The target was a DUF916 domain-containing protein.

Target sequence: MRWFSNWNVVKWLLVFVLNLCTLARAQSTIGVDPATRLFTATPGQSITQELSLYNPTPGTKKVRVVAYLTDMNISEVGETTYPAAGTLKESLSPWTTFSPAEMELGAQETKQIRYTIQIPAGATPGTHWAMLMFEGQDLESTPGKKIAAFKLRVAHSIFVNVQPTKYSGEITGIFDTLPKKDTDFYSMAVQYSNKGNAATGVQGRIEVRDLTGEVVATMPIPLTISLPGRDLLLTARWAGPVPKGQYTALVILQDSDRSRNLVSDHVIQLPFDLKEAVMPPPASPPASPPANSAAPAPAAPTPPGAITPPGGKP

Starting minibinder sequence: MPTIRLTLAFDGADDDDDDDDDEDDWFPIFVQVEVRTDPESIRAGLDLLFATAAEALRVNRRR

A model of the two together, with the target as the first chain:
């Protein structure tokens, strides 16, 4: 096999890769390994697990970390929020304890966090979840820069499928927004309704076919989490150049019920030729995003599930 | 001075070579930095956000 074996090209590729690897060199940060755990369990079961919390930063910089639980919710337009632990009915937080709740990580130091999930015998079947948040305190700025009092947090996400689970996903709507100008995009939102009791990953594509049946575009639908009992709008955009006329969009989704794909179609009537788009589309349909919202981060380091020192807390 | 939150949240697909047909390989990654709104703080906050996200991707990709 003979590819571009020019030695100078290989040297430039190595230099480029090495420069990418050094971009984080001066900044203290935290890492969580793994980012997510998904368990299957029965009511009454207990789960104990460890994760690694570490400071990948070289040198002598250290970071102080506080750990706490939050809930997590996902809006119909795919925006996540992190309510106080125990807010949602599907919250895992009331069943979860962990230790330690405070630690320091020196440069390149790793520490283990252990958590226990005690699933009640009367637990409602279905997915329960929580976020174990790790919030860096007193982070040092890069050399020559001072950043007053900013906070970094990363999550270890915990999902438990309390048996029995039921996957029951449906495409319940297809909505489009026709362009007003020939430099606009055609936009489509596919409503996925999770009518089961389990969280599922949803992904797929939209194949656009012309009147001869030829596929003229494929719009990917990237993997997205659908929480039980919720609707989710999966958006795609189709940019020109494309001739006006009639097309058929074939929506093909896959979720955690691997026994079938979800398929639906939608007729597209482009009112005029589309030209190359002026601006890339946003990732979600036009909803009322919290344009300036402060996520309701739990400010207190006393979330449910942290082992509280005797006699110290409120 | 007001602050803003810079959030990077995404669902990672597992791209390791050990794919067992598991379509439940969705794993949310969440990183958030709260910074003051002056340009120097925003730049430093973005640098921290991307460094932290790159580390999360490095460690949590299944190989």
């Amino acid at each position: 096999m003979r590819w571009f074996s020019n030695w100078n090209v290989v040297k430039w590729l190595l230099v480029f890769v090495l420069n990418l690897c050094t971009l984080a060199r001066a900044q203290s940060t935290i890492g969580v390994d793994p980012a997510t755990r998904l368990f299957t369990a029965t009511p009454g079961q207990s789960i104990t697990q460890e994760l690694s919390l570490y400071n990948p930063t070289p040198g002598t910089k250290k970071v102080r970390v506080v750990a706490y639980l939050t809930d997590m919710n996902i809006s119909e337009v795919g925006e996540t929020t992190y309510p106080a632990a125990g807010t949602l009915k599907e919250s895992l937080s009331p069943w979860t304890t962990f230790s330690p709740a405070e630690m320091e990580l020196g440069a390149q130091e790793t520490k283990q966090i252990r958590y226990t999930i005690q699933i009640p015998a009367g637990a409602t079947p279905g997915t329960h979840w929580a976020m174990l948040m790790f919030e860096g305190q007193d982070l040092e700025s890069t050399p020559g820069k001072k950043i007053a009092a900013f906070k970094l947090r990363v999550a270890h996400s915990i999902f438990v499928n309390v048996q029995p689970t039921k996957y029951s996903g449906e495409i319940t709507g297809i909505f489009d927004t026709l362009p007003k100008k020939d430099t606009d995009f055609y936009s489509m939102a596919v409503q996925y309704s999770n009518k089961g009791n389990a969280a599922t990953g949803v992904q797929g594509r939209i194949e656009v076919r012309d009147l001869t049946g030829e596929v003229v575009a494929t719009m990917p639908i990237p993997l997205t989490i659908s929480l039980p009992g919720r609707d989710l709008l999966l958006t795609a955009r189709w940019a020109g150049p494309v001739p006006k006329g009639q097309y058929t969009a074939l929506v093909i989704l896959q979720d955690s019920d691997r026994s079938r794909n979800l398929v639906s179609d939608h007729v597209i009537q482009l009112p005029f030729d589309l030209k190359e788009a002026v601006m890339p589309p946003p990732a979600s349909p036009p909803a009322s995003p919290p344009a300036n919202s402060a996520a309701p981060a739990p400010a207190a380091p006393t979330p449910p599930g942290a082992i509280t020192p005797p006699g110290g807390k409120p | 001075m007001p602050t803003i939150r810079l959030t990077l949240a995404f669902d990672g697909a597992d791209d390791d070579d050990d794919d067992d047909d598991d379509e439940d390989d969705w794993f949310p990654i969440f990183v958030q930095v709260e910074v003051r709104t002056d340009p120097e703080s925003i730049r430093a906050g973005l640098d921290l956000l991307f460094a932290t996200a790159a580390e999360a991707l490095r460690v949590n990709r299944r190989r």

None of these binders was made or tested; their structures and binding effects are all predictions.

The first design combined A13L/E34R/N60I. In the starting template, binder loop residue Ala13 grazed target Leu223, and Glu34, on the binder's second strand, paired its backbone with target Lys151. Asn60, on the binder's helix, lay against target Pro34 and Ala35 and hydrogen-bonded to the backbone of Val32 and Ala35. The combination was expected to weaken binding greatly. No reliable pose emerged, and the loss could not be assigned to any one replacement.

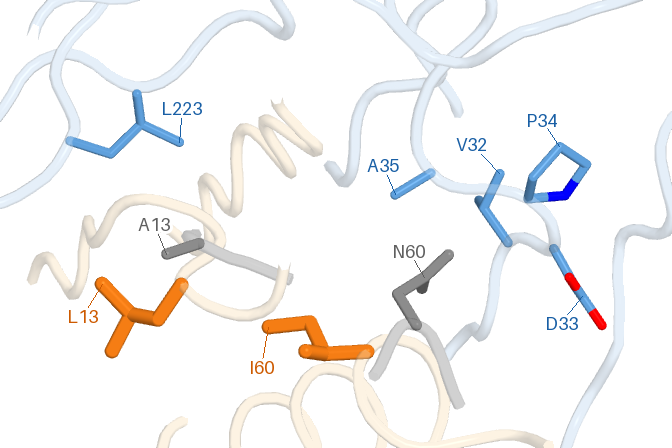
N60I and A13L near target Val32, Pro34, Ala35 and Leu223, with old side chains in gray, new ones in orange and target residues in blue. Dashes in these pictures mark polar contacts in a single prediction; the discussion ignores those that don't recur across predictions.

V35I enlarged a second-strand valine that rested on target Phe150. The variant showed poorer predicted binding. It could not be placed on the target with confidence, so crowding by the extra methyl group was only a possible explanation.

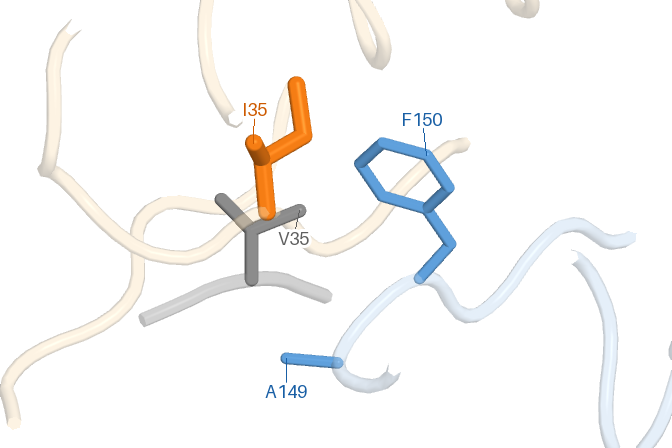
V35I beside target Ala149 and Phe150.

E23Q/D24N/N60I paired the Asn60 replacement with the removal of two loop charges. Binder Glu23 had formed a salt bridge with target Arg258, and Asp24 a hydrogen bond with target Ser256. Engineered into the template, these replacements roughly preserved modelled binding and were not kept. Gln23 only brushed target Tyr167 and Ser256, Asn24 leaned on target Leu38, and Ile60 found no lasting partner. The lost polar contacts therefore seemed dispensable, although new contacts elsewhere may have compensated.

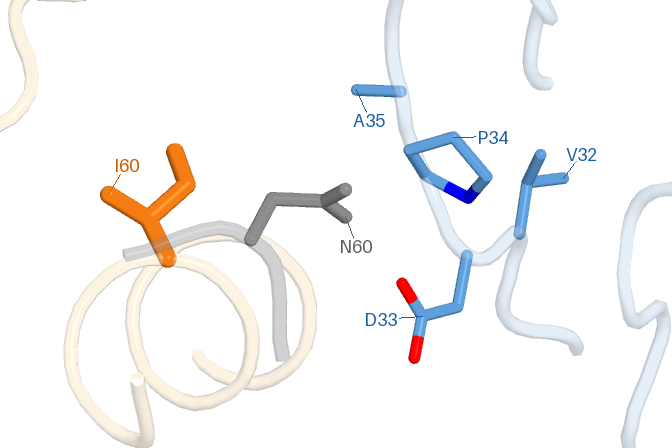
N60I beside target Val32, Asp33, Pro34 and Ala35.

E34R alone reversed the charge of the strand residue paired with target Lys151. When it was tried, computed binding dropped, and no dependable pose was found. Repulsion from target Lys151 and nearby Arg153 was a plausible cause, and may also have contributed to the first design's loss.

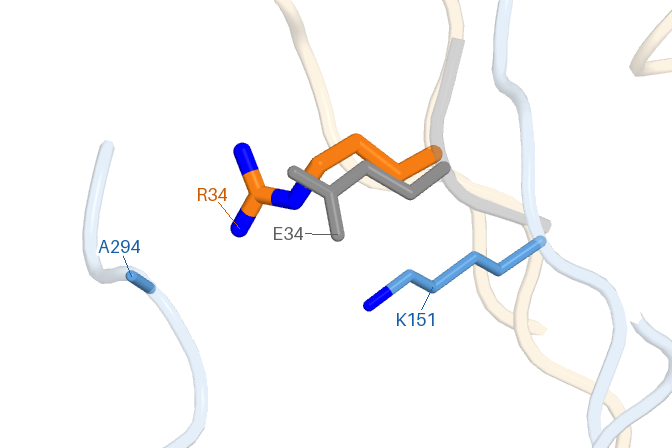
E34R, laid onto the template's pose, near target Lys151 and Ala294.

A51M lengthened a helix residue that had only skimmed target Ala24. It was expected to leave binding about as it was, so the template stayed. Met51 reached target Gln27 and Thr29 in a shifted pose, but the added contact brought no apparent benefit.

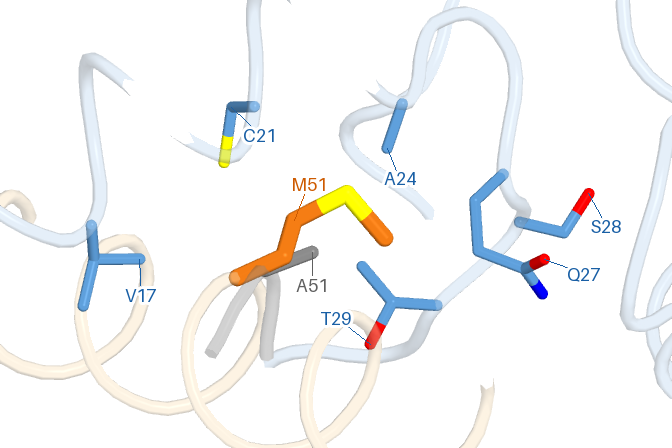
A51M with target Ala24, Gln27, Ser28 and Thr29.

A56Q replaced a helix alanine that had no consistent contact with the target. The variant showed much better predicted binding and became the template. Gln56 lay against target Gly31, Val32 and Val154 and hydrogen-bonded to the Val32 backbone, while binder Phe30 lost touch with target Val154. Glutamine probably suited this site because it was long enough to span the gap and carried an amide that could satisfy an exposed backbone group.

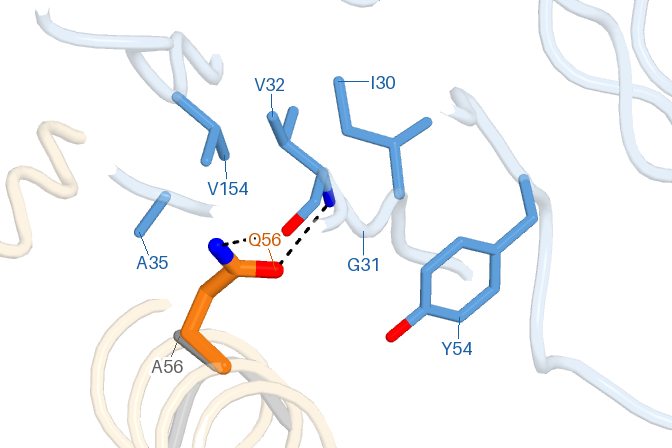
A56Q among target Gly31, Val32, Tyr54 and Val154.

R5H/E34D/E55D altered both strands and the helix. Binder Arg5 had sat near the like charge of target Arg153, and Glu34 had paired with target Lys151. Binder Glu55 had touched target Tyr54 and Pro56, hydrogen-bonding to the tyrosine. Built into the template, the replacements loosened modelled binding. His5 made no stable contact, while both aspartates kept the earlier interactions and Asp34 also packed against target Lys151. The pose shifted, and binder Gln56 traded its packing with target Val32 and Val154 for a hydrogen bond to Tyr54. That disturbance may have mattered, but no single replacement could be blamed.

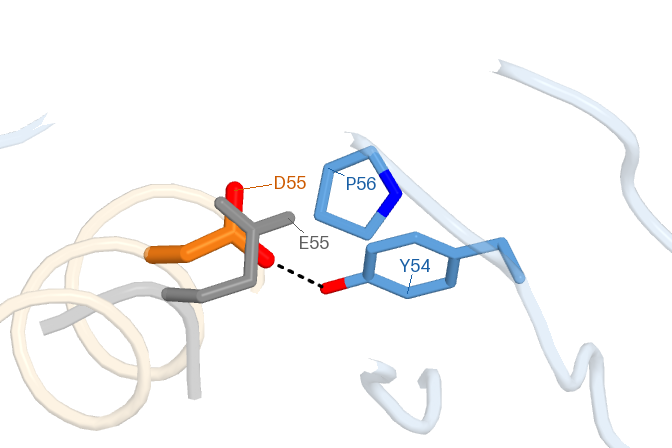
E55D beside target Tyr54 and Pro56.

W26R replaced a loop tryptophan nestled among target Leu38, Phe159, Ala199, Thr200, Gly201, Leu223 and Ile225. With this replacement, computed binding dropped sharply. Arg26 retained only target Leu223, and in the shifted pose binder Asp11 and Asp24 lost their hydrogen bonds to target Ile225 and Ser256, respectively. A flexible, charged side chain was presumably a poor substitute for a broad ring on this largely nonpolar patch.

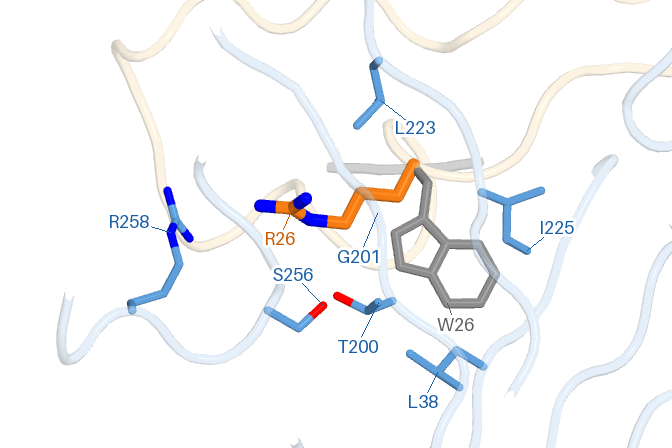
W26R with target Leu38, Gly201, Leu223 and Ile225.

V33S/E34A/D47E came next. On the binder's second strand, Val33 had touched target Phe150 and Glu34 had paired with target Lys151, while helix residue Asp47 had no regular partner. The set was expected to weaken binding severely, and it gave no trustworthy pose. Losing valine's nonpolar surface and strong preference for strands could have undermined the pairing, though its effect was not isolated.

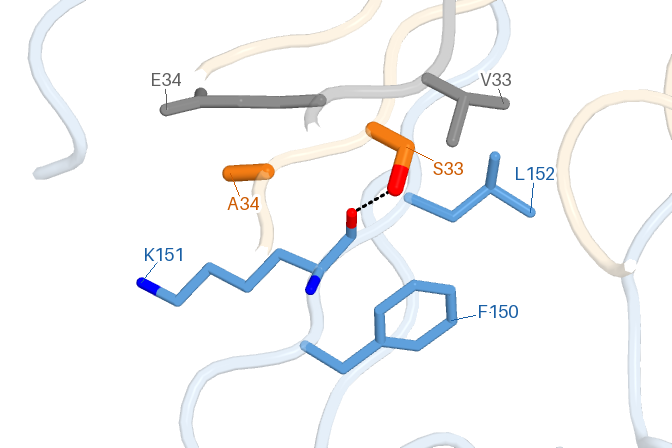
E34A and V33S beside target Phe150, Lys151 and Leu152.

D14G removed a loop side chain that had no persistent contact with the target. The variant showed essentially unchanged predicted binding and was not carried forward. Gly14 was equally unengaged, suggesting that this position contributed little to the interface.

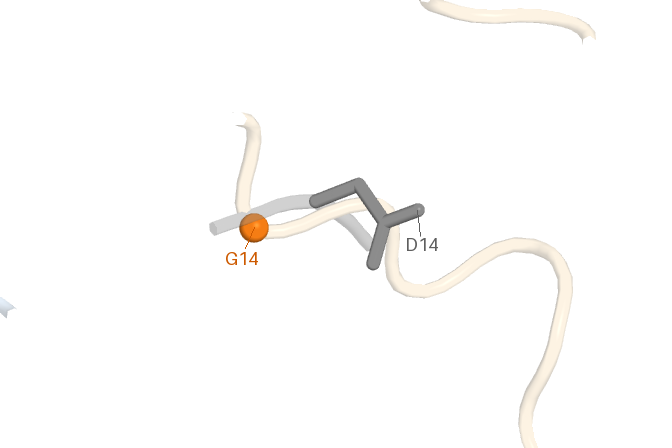
D14G, with no target residue near enough to be drawn.

A9F/Q32S/E55A was made on the template, which still carried only A56Q. Binder Ala9, on the first strand, had no stable target contact. Gln32 had packed against target Arg153, with both a backbone pairing and a further hydrogen bond, and Glu55 had engaged target Tyr54 and Pro56. Once introduced, the replacements tightened modelled binding, and all three entered the template. Phe9 settled against target Thr80, Met131 and Ile225, Ser32 kept only the backbone pairing, and Ala55 scarcely reached target Tyr54. As the pose shifted, binder Asp11 moved from target Ile225 to Leu223, and binder Phe30 gained target Met131 and Val154 but lost its backbone bond to Ala155. The new aromatic packing was a plausible source of the gain, but the credit belonged to the set.

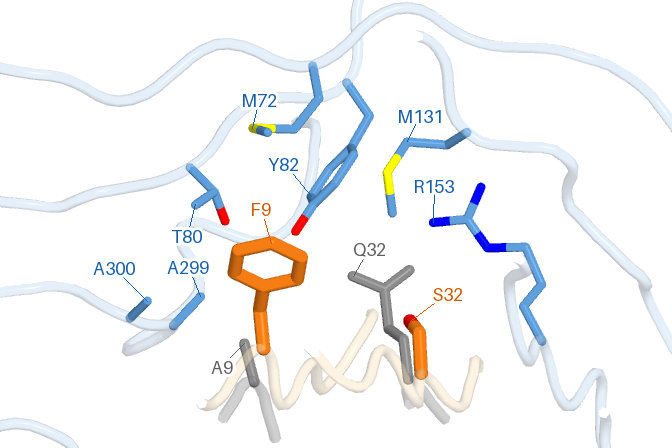
A9F and Q32S with target Thr80, Tyr82, Met131 and Arg153.

W26R was then repeated on the new template, where binder Trp26 covered target Leu38, Phe159, Ala199, Gly201, Leu223 and Ile225. Tried here, it lowered computed binding. The binder adopted a different pose, with Arg26 against target Arg258, again suggesting that arginine could not hold the nonpolar patch.

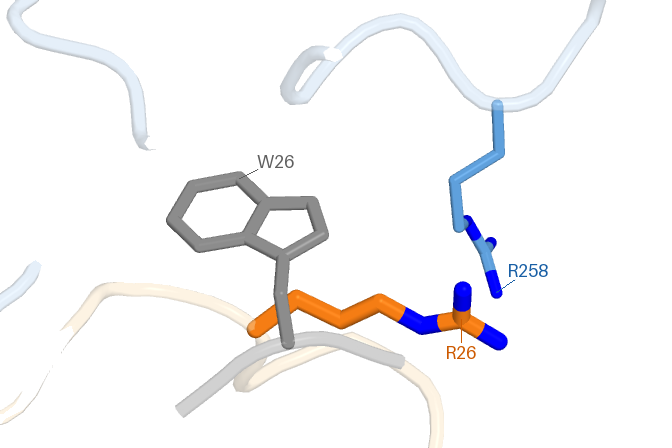
W26R near target Arg258, with the old binder laid onto the new pose.

W26R/F27M/F50L exchanged three aromatic residues. Besides Trp26 on its patch, binder Phe27 had rested on target Ala35 and Thr36, and helix residue Phe50 on target Phe16. The design was expected to bind far more weakly. Arg26 kept only target Leu223, Met27 kept only target Thr36, and Leu50 had no lasting contact. In the shifted pose, binder Phe9 and Pro28 also lost target Ile225 and Phe159, respectively, although some contacts formed elsewhere. Given its effect alone, W26R probably contributed; the shares of the other two remained unknown.

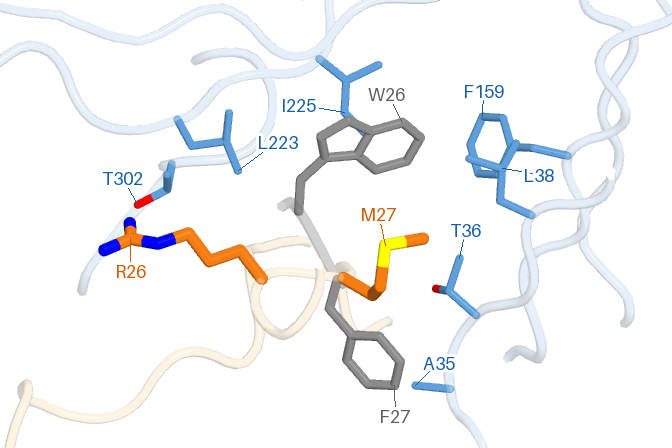
W26R and F27M with target Ala35, Thr36, Phe159, Leu223 and Ile225.

D24E lengthened a loop aspartate that leaned on target Leu38. The variant showed about the same predicted binding and was not adopted. Glu24 kept that contact and added a hydrogen bond to target Ser256 as the pose shifted. Like the earlier design containing D24N, it suggested that this bond was worth little, perhaps because water competed for it.

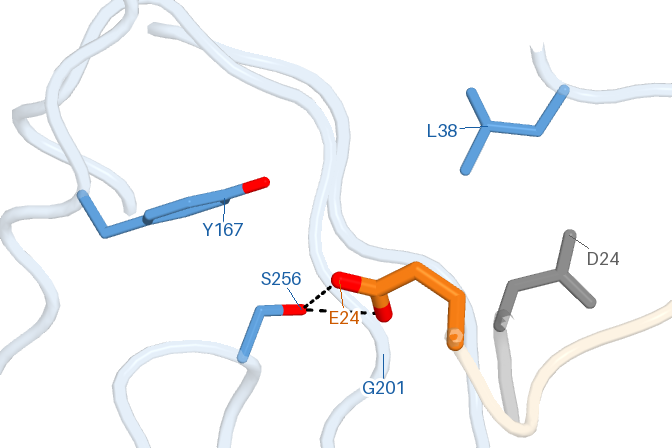
D24E with target Leu38, Tyr167, Gly201 and Ser256.

The best design overall was A9F/Q32S/E55A/A56Q, which had a confidently modelled interface and was predicted to bind far better than the starting binder.

Final sequence: MPTIRLTLFFDGADDDDDDDDDEDDWFPIFVSVEVRTDPESIRAGLDLLFATAAAQLRVNRRR

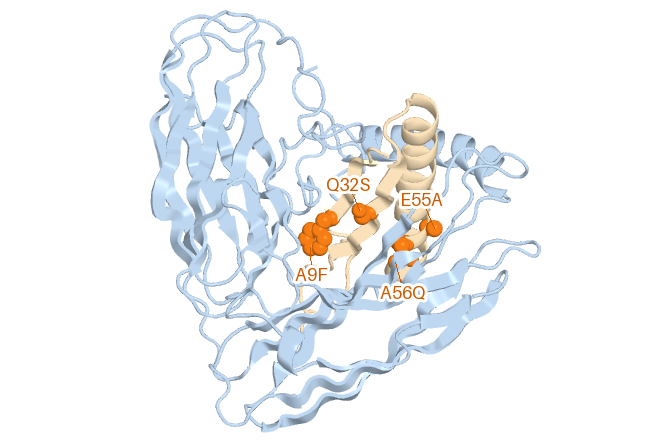
The final complex, with the target in pale blue, the binder in pale orange and the side chains that differ from the start as orange spheres.

The predictions favored a binder whose second strand paired with target Arg153 and Lys151 through the backbone of positions 32 and 34. Serine sufficed at 32, while Val33, Glu34 and Val35 were best left alone. The clearest side-chain preferences were tryptophan at binder position 26, on the nonpolar patch around target Phe159, Leu223 and Ile225, and glutamine at 56, reaching the backbone of target Val32. Phenylalanine at 9, beside target Met131, was favored as part of a set. Binder Pro28, Phe30, Leu48 and Thr52 also carried the modelled interface but were never varied.

The predictions argued against arginine at binder position 26 or 34 and isoleucine at 35 and, less directly, against serine at 33 or the loss of the rings at 27 and 50. They were largely indifferent to the replacements tried at 14, 23, 24 and 51. Overall, they favored aromatic cover of the target's nonpolar surface and hydrogen bonding to its backbone over extra polar contacts from the binder's acidic loop.